Mutating a minibinder against a Cytomitobacter DUF4143 protein

Our target is a DUF4143 domain-containing protein from Cytomitobacter. The site runs along a largely hydrophobic helix near its N-terminus and extends onto the neighboring strands and loops.

The target sequence: MLNSYHKGMFYELLSILILSIRGHRILKWRCKTPVGEIDIISKKGKHIFINEVKYRKNIEDAYHFINPKYQNRLEKTYYWWLYNNSKFESLEPQFKYIFWHKMFRMKYI

The starting binder, a helical design of 83 residues: MTKLQKLKKKLVKKLMKALKDLQKNKDLESKQKIILAVAKKIRKHRPELKKLAEEEGIEEEVEEELIELFFEKVEEYEAEENQ

Folding the sequences together gives this model.
Amino acid sequence: MLNSYHKGMFYELLSILILSIRGHRILKWRCKTPVGEIDIISKKGKHIFINEVKYRKNIEDAYHFINPKYQNRLEKTYYWWLYNNSKFESLEPQFKYIFWHKMFRMKYI
Amino acid sequence: MTKLQKLKKKLVKKLMKALKDLQKNKDLESKQKIILAVAKKIRKHRPELKKLAEEEGIEEEVEEELIELFFEKVEEYEAEENQ
């Protein structure tokens, strides 16, 4: 399986399956808009989750991706998507990162 | 096997089938349809999974147990493919 996939796509697929087992409804995978991309949009309860998937051998390296410029683009992308998906406007958005340290080790922050 | 164990095995089989189908289908649109379809199947079975787990007193653990079982099967499959 790993030999047939781009590494990033494989971890995105695993993340979708794990989110689904944990009760998320997957709304969109690889959401592309004119202002950016979101890896996975999901909902659970009264929340909508904007999930970004990263693989890093060292979890400390993962924190370099959590910066204001990246976050601002992600927020703009979500609100562009939400404009065309207004039925989800009442849900509380949460911006989450799914960090894979090893093939089967992840943190959801 | 208990009903819970049978359901967990059934769900893992669906997950493994989906991963194999994803490997066979190279284009993004087909992959999106496959992954979203299996995600929906998992969601549909989740109420039964939680009910059976509650009857065995492990409702709070069952999601992580299913994830670990799934990872075990992925690891086994990867090892077999490399032999």

The target helix presents F10, L13, L14, I16, L17, I18 and I21, with R22, R25, W29 and F104 around it. Every structure and binding outcome here is computed, and none is measured. Each variant is made from the best design so far, the parent sequence, and all mutations are in the binder.

In the binder's third helix, E63 rests against target I21 and R22, and E64 forms a salt bridge with that arginine. Following E63L and E64D, how does the binder compare with the start? It is predicted to bind far worse, and we keep the start. No reliable pose emerges. Removing one charge near target R22 and shortening the reach of another may both hurt, but we cannot separate them.

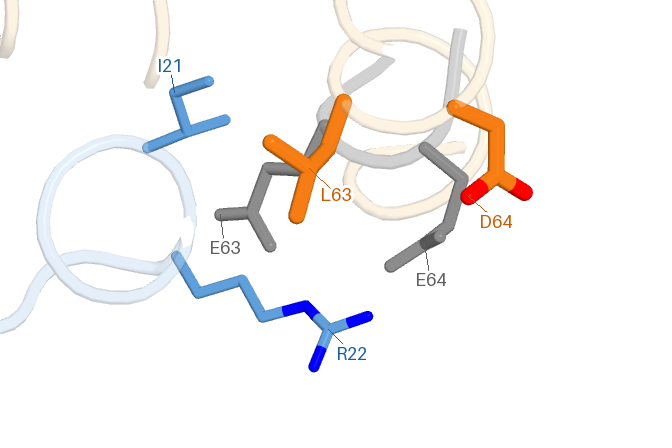
E63L and E64D beside target I21 and R22, with old side chains in gray, new ones in orange and target residues in blue. Here and below, any dashes link polar atoms that lie close in one sampled model; the discussion ignores those that don't recur across predictions.

Binder R43, in the second helix, lies against target R25 despite their like charges. What does R43F do to binding strength? Predicted strength falls sharply, and the binder cannot be placed with confidence. Perhaps this polar edge suits a flexible, well-hydrated side chain better than a rigid ring, even at the cost of some repulsion.

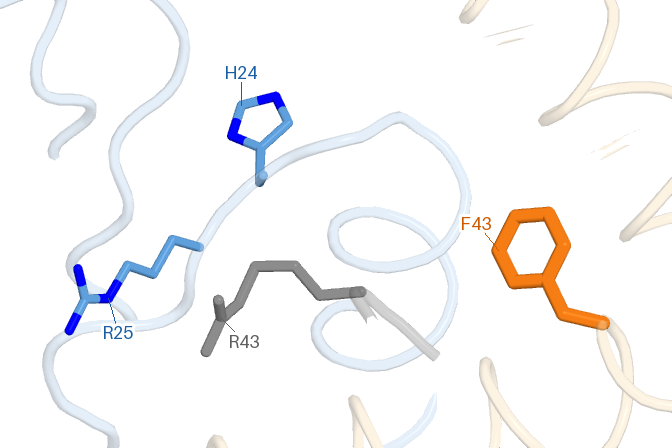
R43F near target H24 and R25.

K31, also in the binder's second helix, touches target M9 and W29. Does the K31Y variant bind less well than the parent sequence? No, it is predicted to bind about as well, though we do not keep it. Tyrosine meets the same residues, so its ring can probably stand in for lysine's carbon chain.

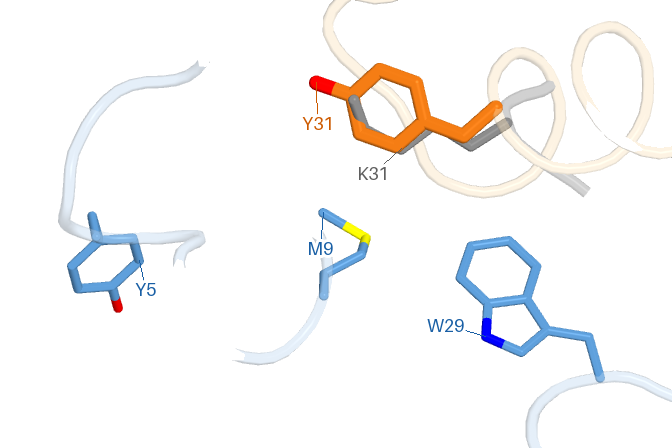
K31Y with target Y5, M9 and W29.

The binder's second-helix I35 nestles among target L13, I16, L17 and W29, while its third-helix L66 meets target I21. How does a variant with I35Q and L66Y compare? Its modelled binding is much worse, with no dependable pose. Burying a polar amide among hydrophobic residues is a plausible cost, although the bulkier tyrosine could also contribute.

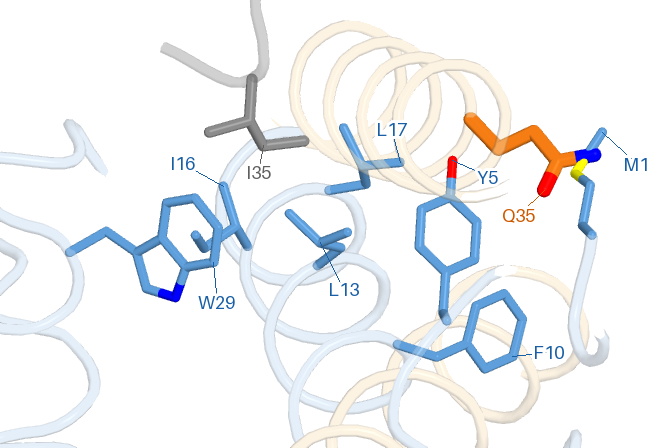
I35Q among target residues including L13, I16, L17 and W29.

Return to binder E64 and its salt bridge with target R22. What is the impact of E64Y? Predicted binding strength increases, and this variant becomes the parent sequence. The tyrosine hydrogen-bonds to target R22 and to the backbone of target M106, and also lies against that methionine. The binder shifts, bringing its A39 against target S20. A long side chain offering both a ring and a polar tip seems worth more here than a charge.

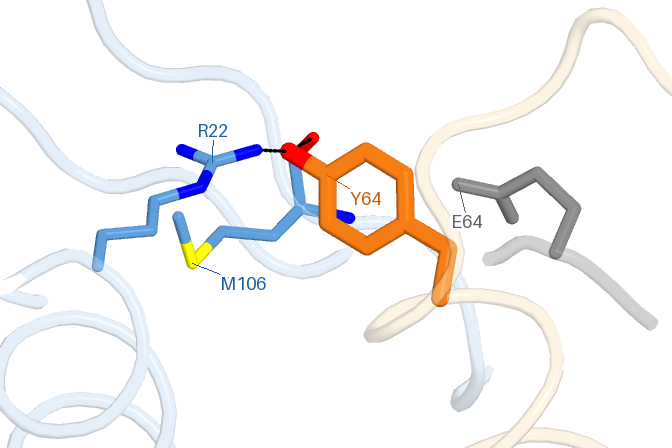
E64Y with target R22 and M106.

Binder K40, in the second helix, has no lasting contact, while binder F71, in the third, sits against target F10, L14, M103 and F104. Does a variant with K40E and F71Y bind less well? No, it is predicted to bind better, and both mutations join E64Y in the parent sequence. The pose moves again: E40 forms a salt bridge with target R25, and Y71 meets target L2, F10 and F104. The charge reversal plausibly suits the arginine while tyrosine preserves aromatic packing, but we cannot credit either alone.

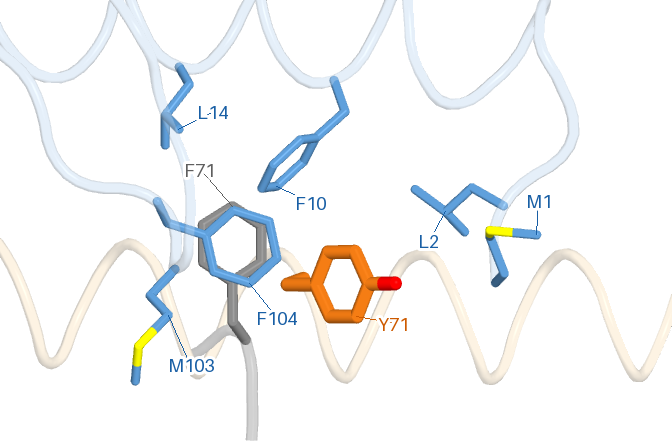
F71Y among target residues including L2, F10, L14 and F104.

In the binder's first helix, Q23 now touches target Y5 and M9 and hydrogen-bonds to target H6. Where does Q23L leave us relative to the parent sequence? Predicted binding is comparable, and the glutamine stays. Leucine rests on target H6 without a hydrogen bond, which suggests that this bond is dispensable.

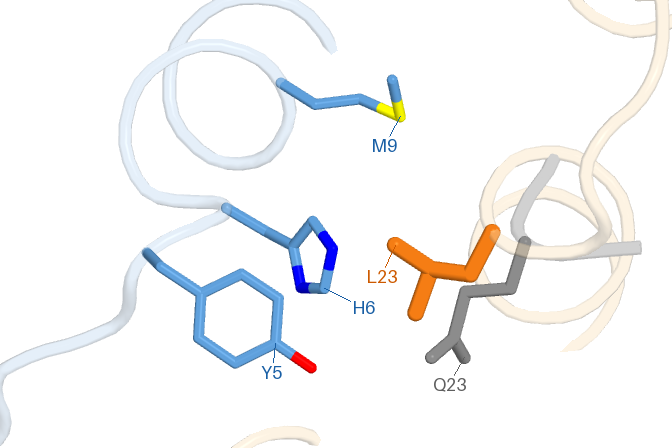
Q23L with target Y5, H6 and M9.

The binder's second-helix L49 touches target I21. Its third-helix E78 lies against target L2, N3 and H6, hydrogen-bonding to the latter two. How do L49Q and E78I affect binding strength? It drops steeply in the prediction. The pose shifts, Q49 holds no steady contact, and I78 only grazes target L2, K7 and F10. Isoleucine's side chain cannot make glutamate's hydrogen bonds, a likely cost, though the lost leucine packing may matter too.

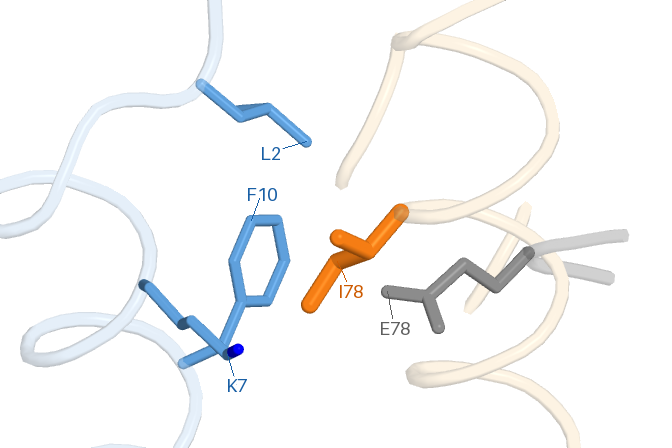
E78I near target L2, K7 and F10.

Binder L66 now leans on target L17. Does the L66K variant bind less well than the parent sequence? Yes, it is predicted to bind far less well. The binder repositions, and the lysine merely brushes target F104 and R105. A charge is probably costly to bury against the hydrophobic target helix.

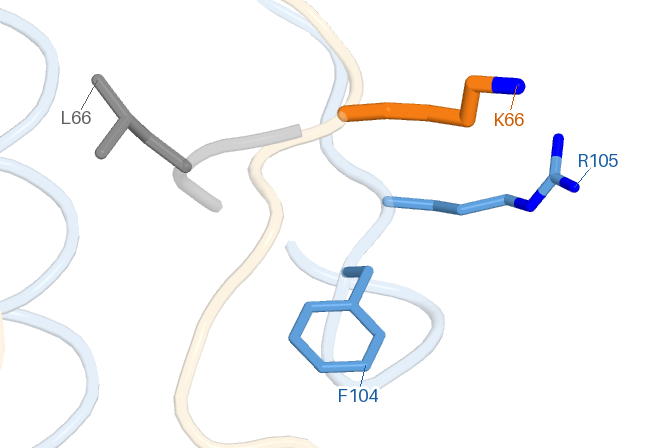
L66K near target F104 and R105.

The binder's second-helix A39 touches target I26 and makes a backbone hydrogen bond to target S20, while its third-helix V74 touches target L2. How does the binder fare after A39V and V74L? Its computed binding is far worse. V39 meets target I16 and I26 but lacks the hydrogen bond, and L74 reaches target L2 and F10. Extra contacts need not mean a better fit: branched valine may crowd a close approach, although its effect is not isolated.

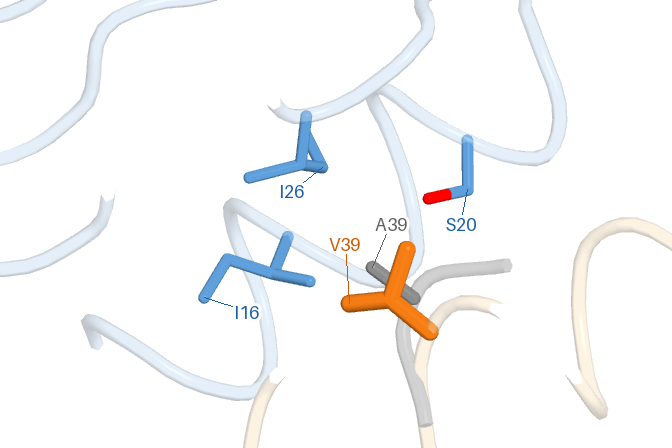
A39V with target I16, S20 and I26.

L15, in the binder's first helix, lies on target L13 and L17. What happens to binding strength with L15M? It is essentially unaffected in the prediction, and the parent sequence stands. Methionine keeps both partners, so another flexible hydrophobic side chain of similar size apparently serves.

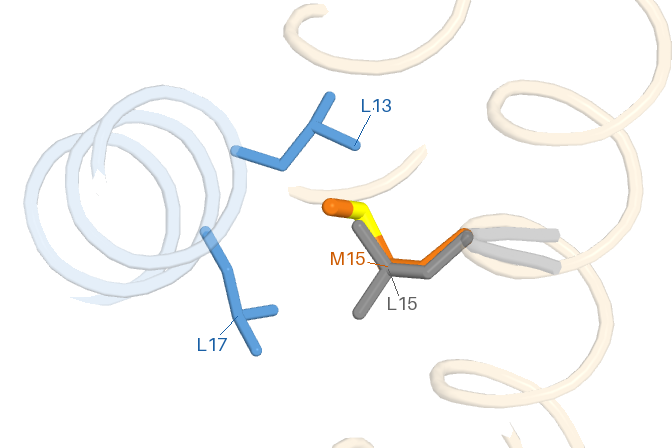
L15M against target L13 and L17.

Binder E40 pairs with target R25, and binder I67, in the third helix, fits among target L14, I18, W100 and F104. Do E40L and I67Y together weaken binding? Yes, greatly, according to the prediction, which yields no trustworthy pose. Leucine cannot form the salt bridge, and tyrosine may be too large for isoleucine's niche. Either or both could be responsible.

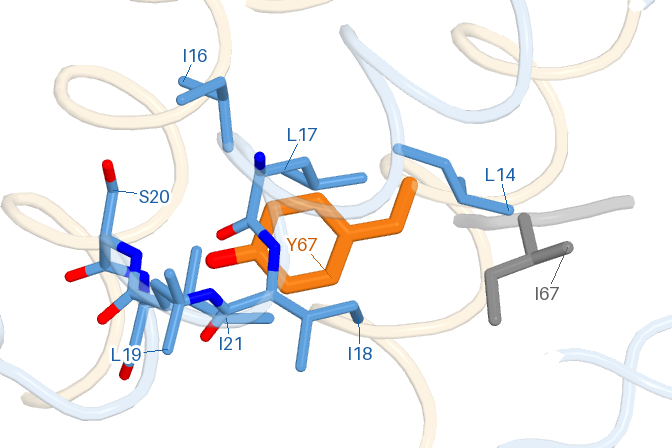
I67Y beside target residues including L14, L17, I18 and I21.

In the binder's first helix, A18 skims target L13, and Q23 contacts target Y5, H6 and M9. Following A18R and Q23H, how does binding compare with the parent sequence? It is predicted to be worse. R18 finds no stable partner, and H23 retains only target Y5. Since leucine is tolerated at binder position 23, the missing hydrogen bond is an unlikely explanation by itself, and the contacts leave the cause open.

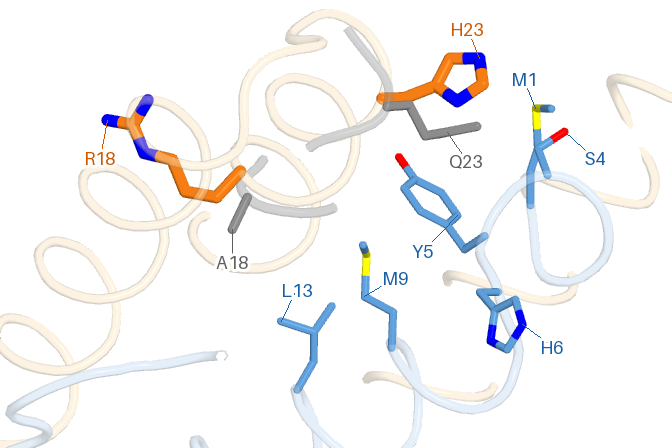
Q23H and A18R with target residues including Y5, H6, M9 and L13.

In the binder's second helix, Q32 rests on target W29 and hydrogen-bonds to the target backbone at W29 and R30. Binder I42, further along, touches target L17 and S20. What is the effect of Q32M with I42L? Modelled binding strength decreases greatly. M32 still meets target W29 but loses the hydrogen bonds, and L42 keeps only target L17. Losing the polar link to the strand may hurt, as may the altered branching at position 42.

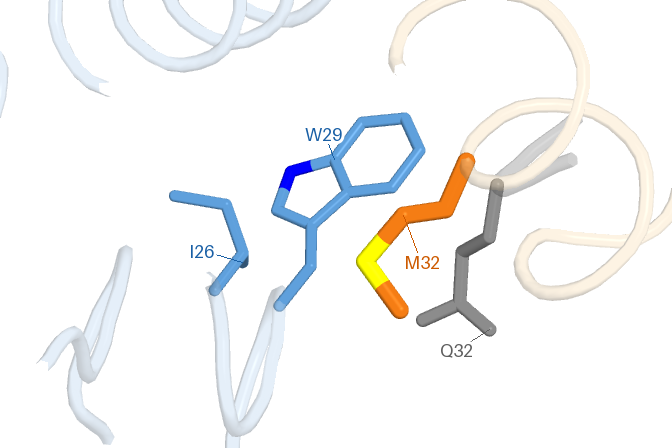
Q32M near target I26 and W29.

Binder I35 now contacts target I16 and W29. Does the I35V variant bind less well? No, it is expected to bind about equally well, and the parent sequence is unchanged. Valine reaches both residues, suggesting that this position can lose a little bulk while staying hydrophobic.

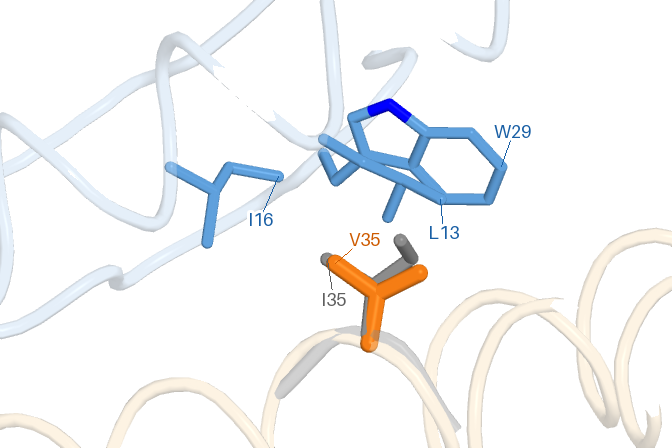
I35V with target L13, I16 and W29.

Consider again binder E40, the salt-bridge partner of target R25. How does E40W alone compare with the parent sequence? It binds worse in the prediction. Tryptophan makes no persistent contact, and the pose changes. This supports a useful role for the charge pair, although it does not tell us how much of the earlier gain belongs to K40E.

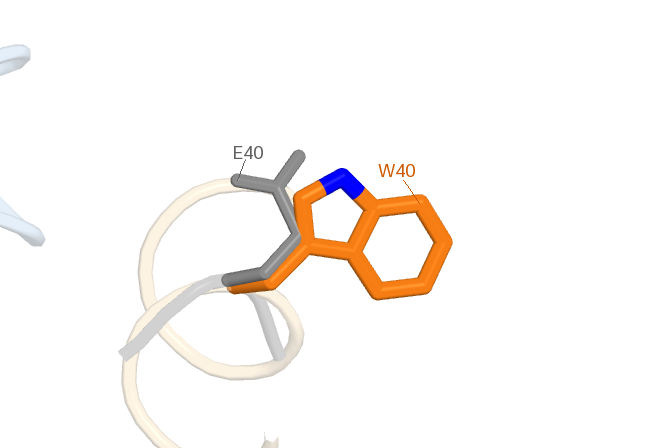
E40W, with no target residue close enough to be drawn.

Binder A39 sits close to target S20 and I26. What does A39L do to binding strength? Predicted strength falls a long way, and no convincing pose is found. Read alongside the variant containing A39V, this suggests that there is little room for more than a methyl group.

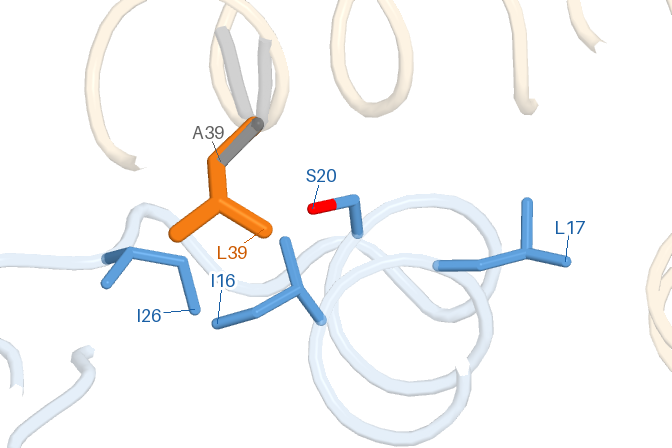
A39L with target I16, L17, S20 and I26.

In the binder's third helix, L66 rests on target L17, and E81 just reaches target H6. Does a variant with L66F and E81Y bind less well than the parent sequence? Yes, its predicted binding is weaker. F66 touches target L17 and I21, Y81 has no regular partner, and several first-helix contacts disappear. The larger ring at position 66 may disturb the fit, but the two mutations cannot be disentangled.

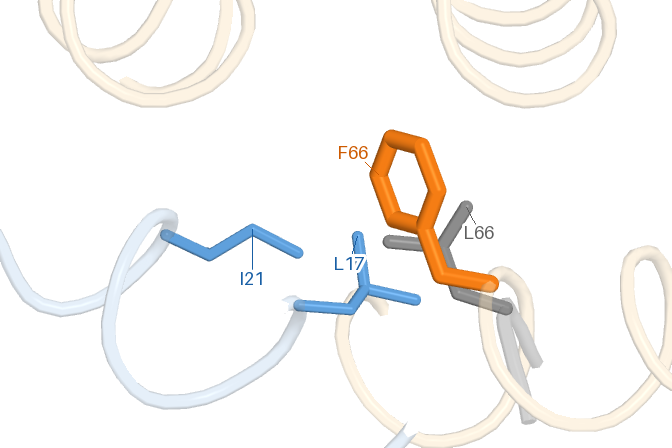
L66F against target L17 and I21.

The best design overall carries K40E, E64Y and F71Y. It is predicted to bind better than the start, with a confidently modelled interface.

Its sequence: MTKLQKLKKKLVKKLMKALKDLQKNKDLESKQKIILAVAEKIRKHRPELKKLAEEEGIEEEVEYELIELFYEKVEEYEAEENQ

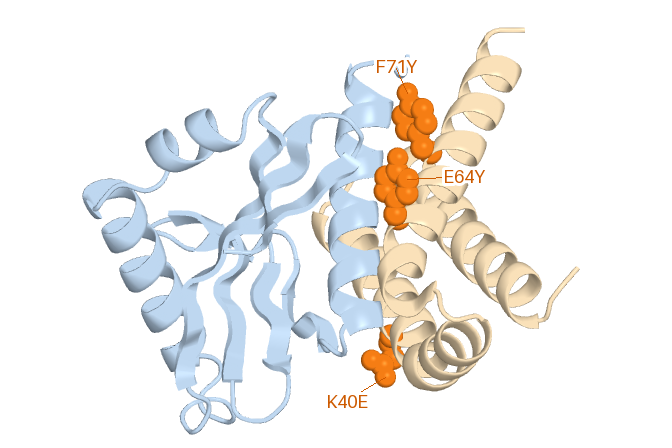
The whole final complex, with the target in pale blue, the binder in pale orange and the side chains changed by K40E, E64Y and F71Y as orange spheres.

So what does this target want from a binder? The predictions favor a closely fitted hydrophobic face over the target helix, supplied by binder L15, I35, I42, L66, I67, F70 and Y71. Methionine at 15 and valine at 35 are tolerated. Leucine fares best of the residues tried at 66, and position 39 appears to need a side chain as small as alanine.

Around that face, the predictions favor glutamate at binder position 40, opposite target R25, with arginine retained at 43. They also favor tyrosine at 64, which in the final pose lies against target R105. Binder Q32 and E78 supply hydrogen bonds that seem worth keeping, though the evidence comes from paired mutations, while binder positions 23 and 31 each accept a quite different side chain. The predictions argue against putting charged or strongly polar groups in the middle of the hydrophobic face, adding bulk where the fit is already close, and trading the charged residues facing target R25 for aromatic rings.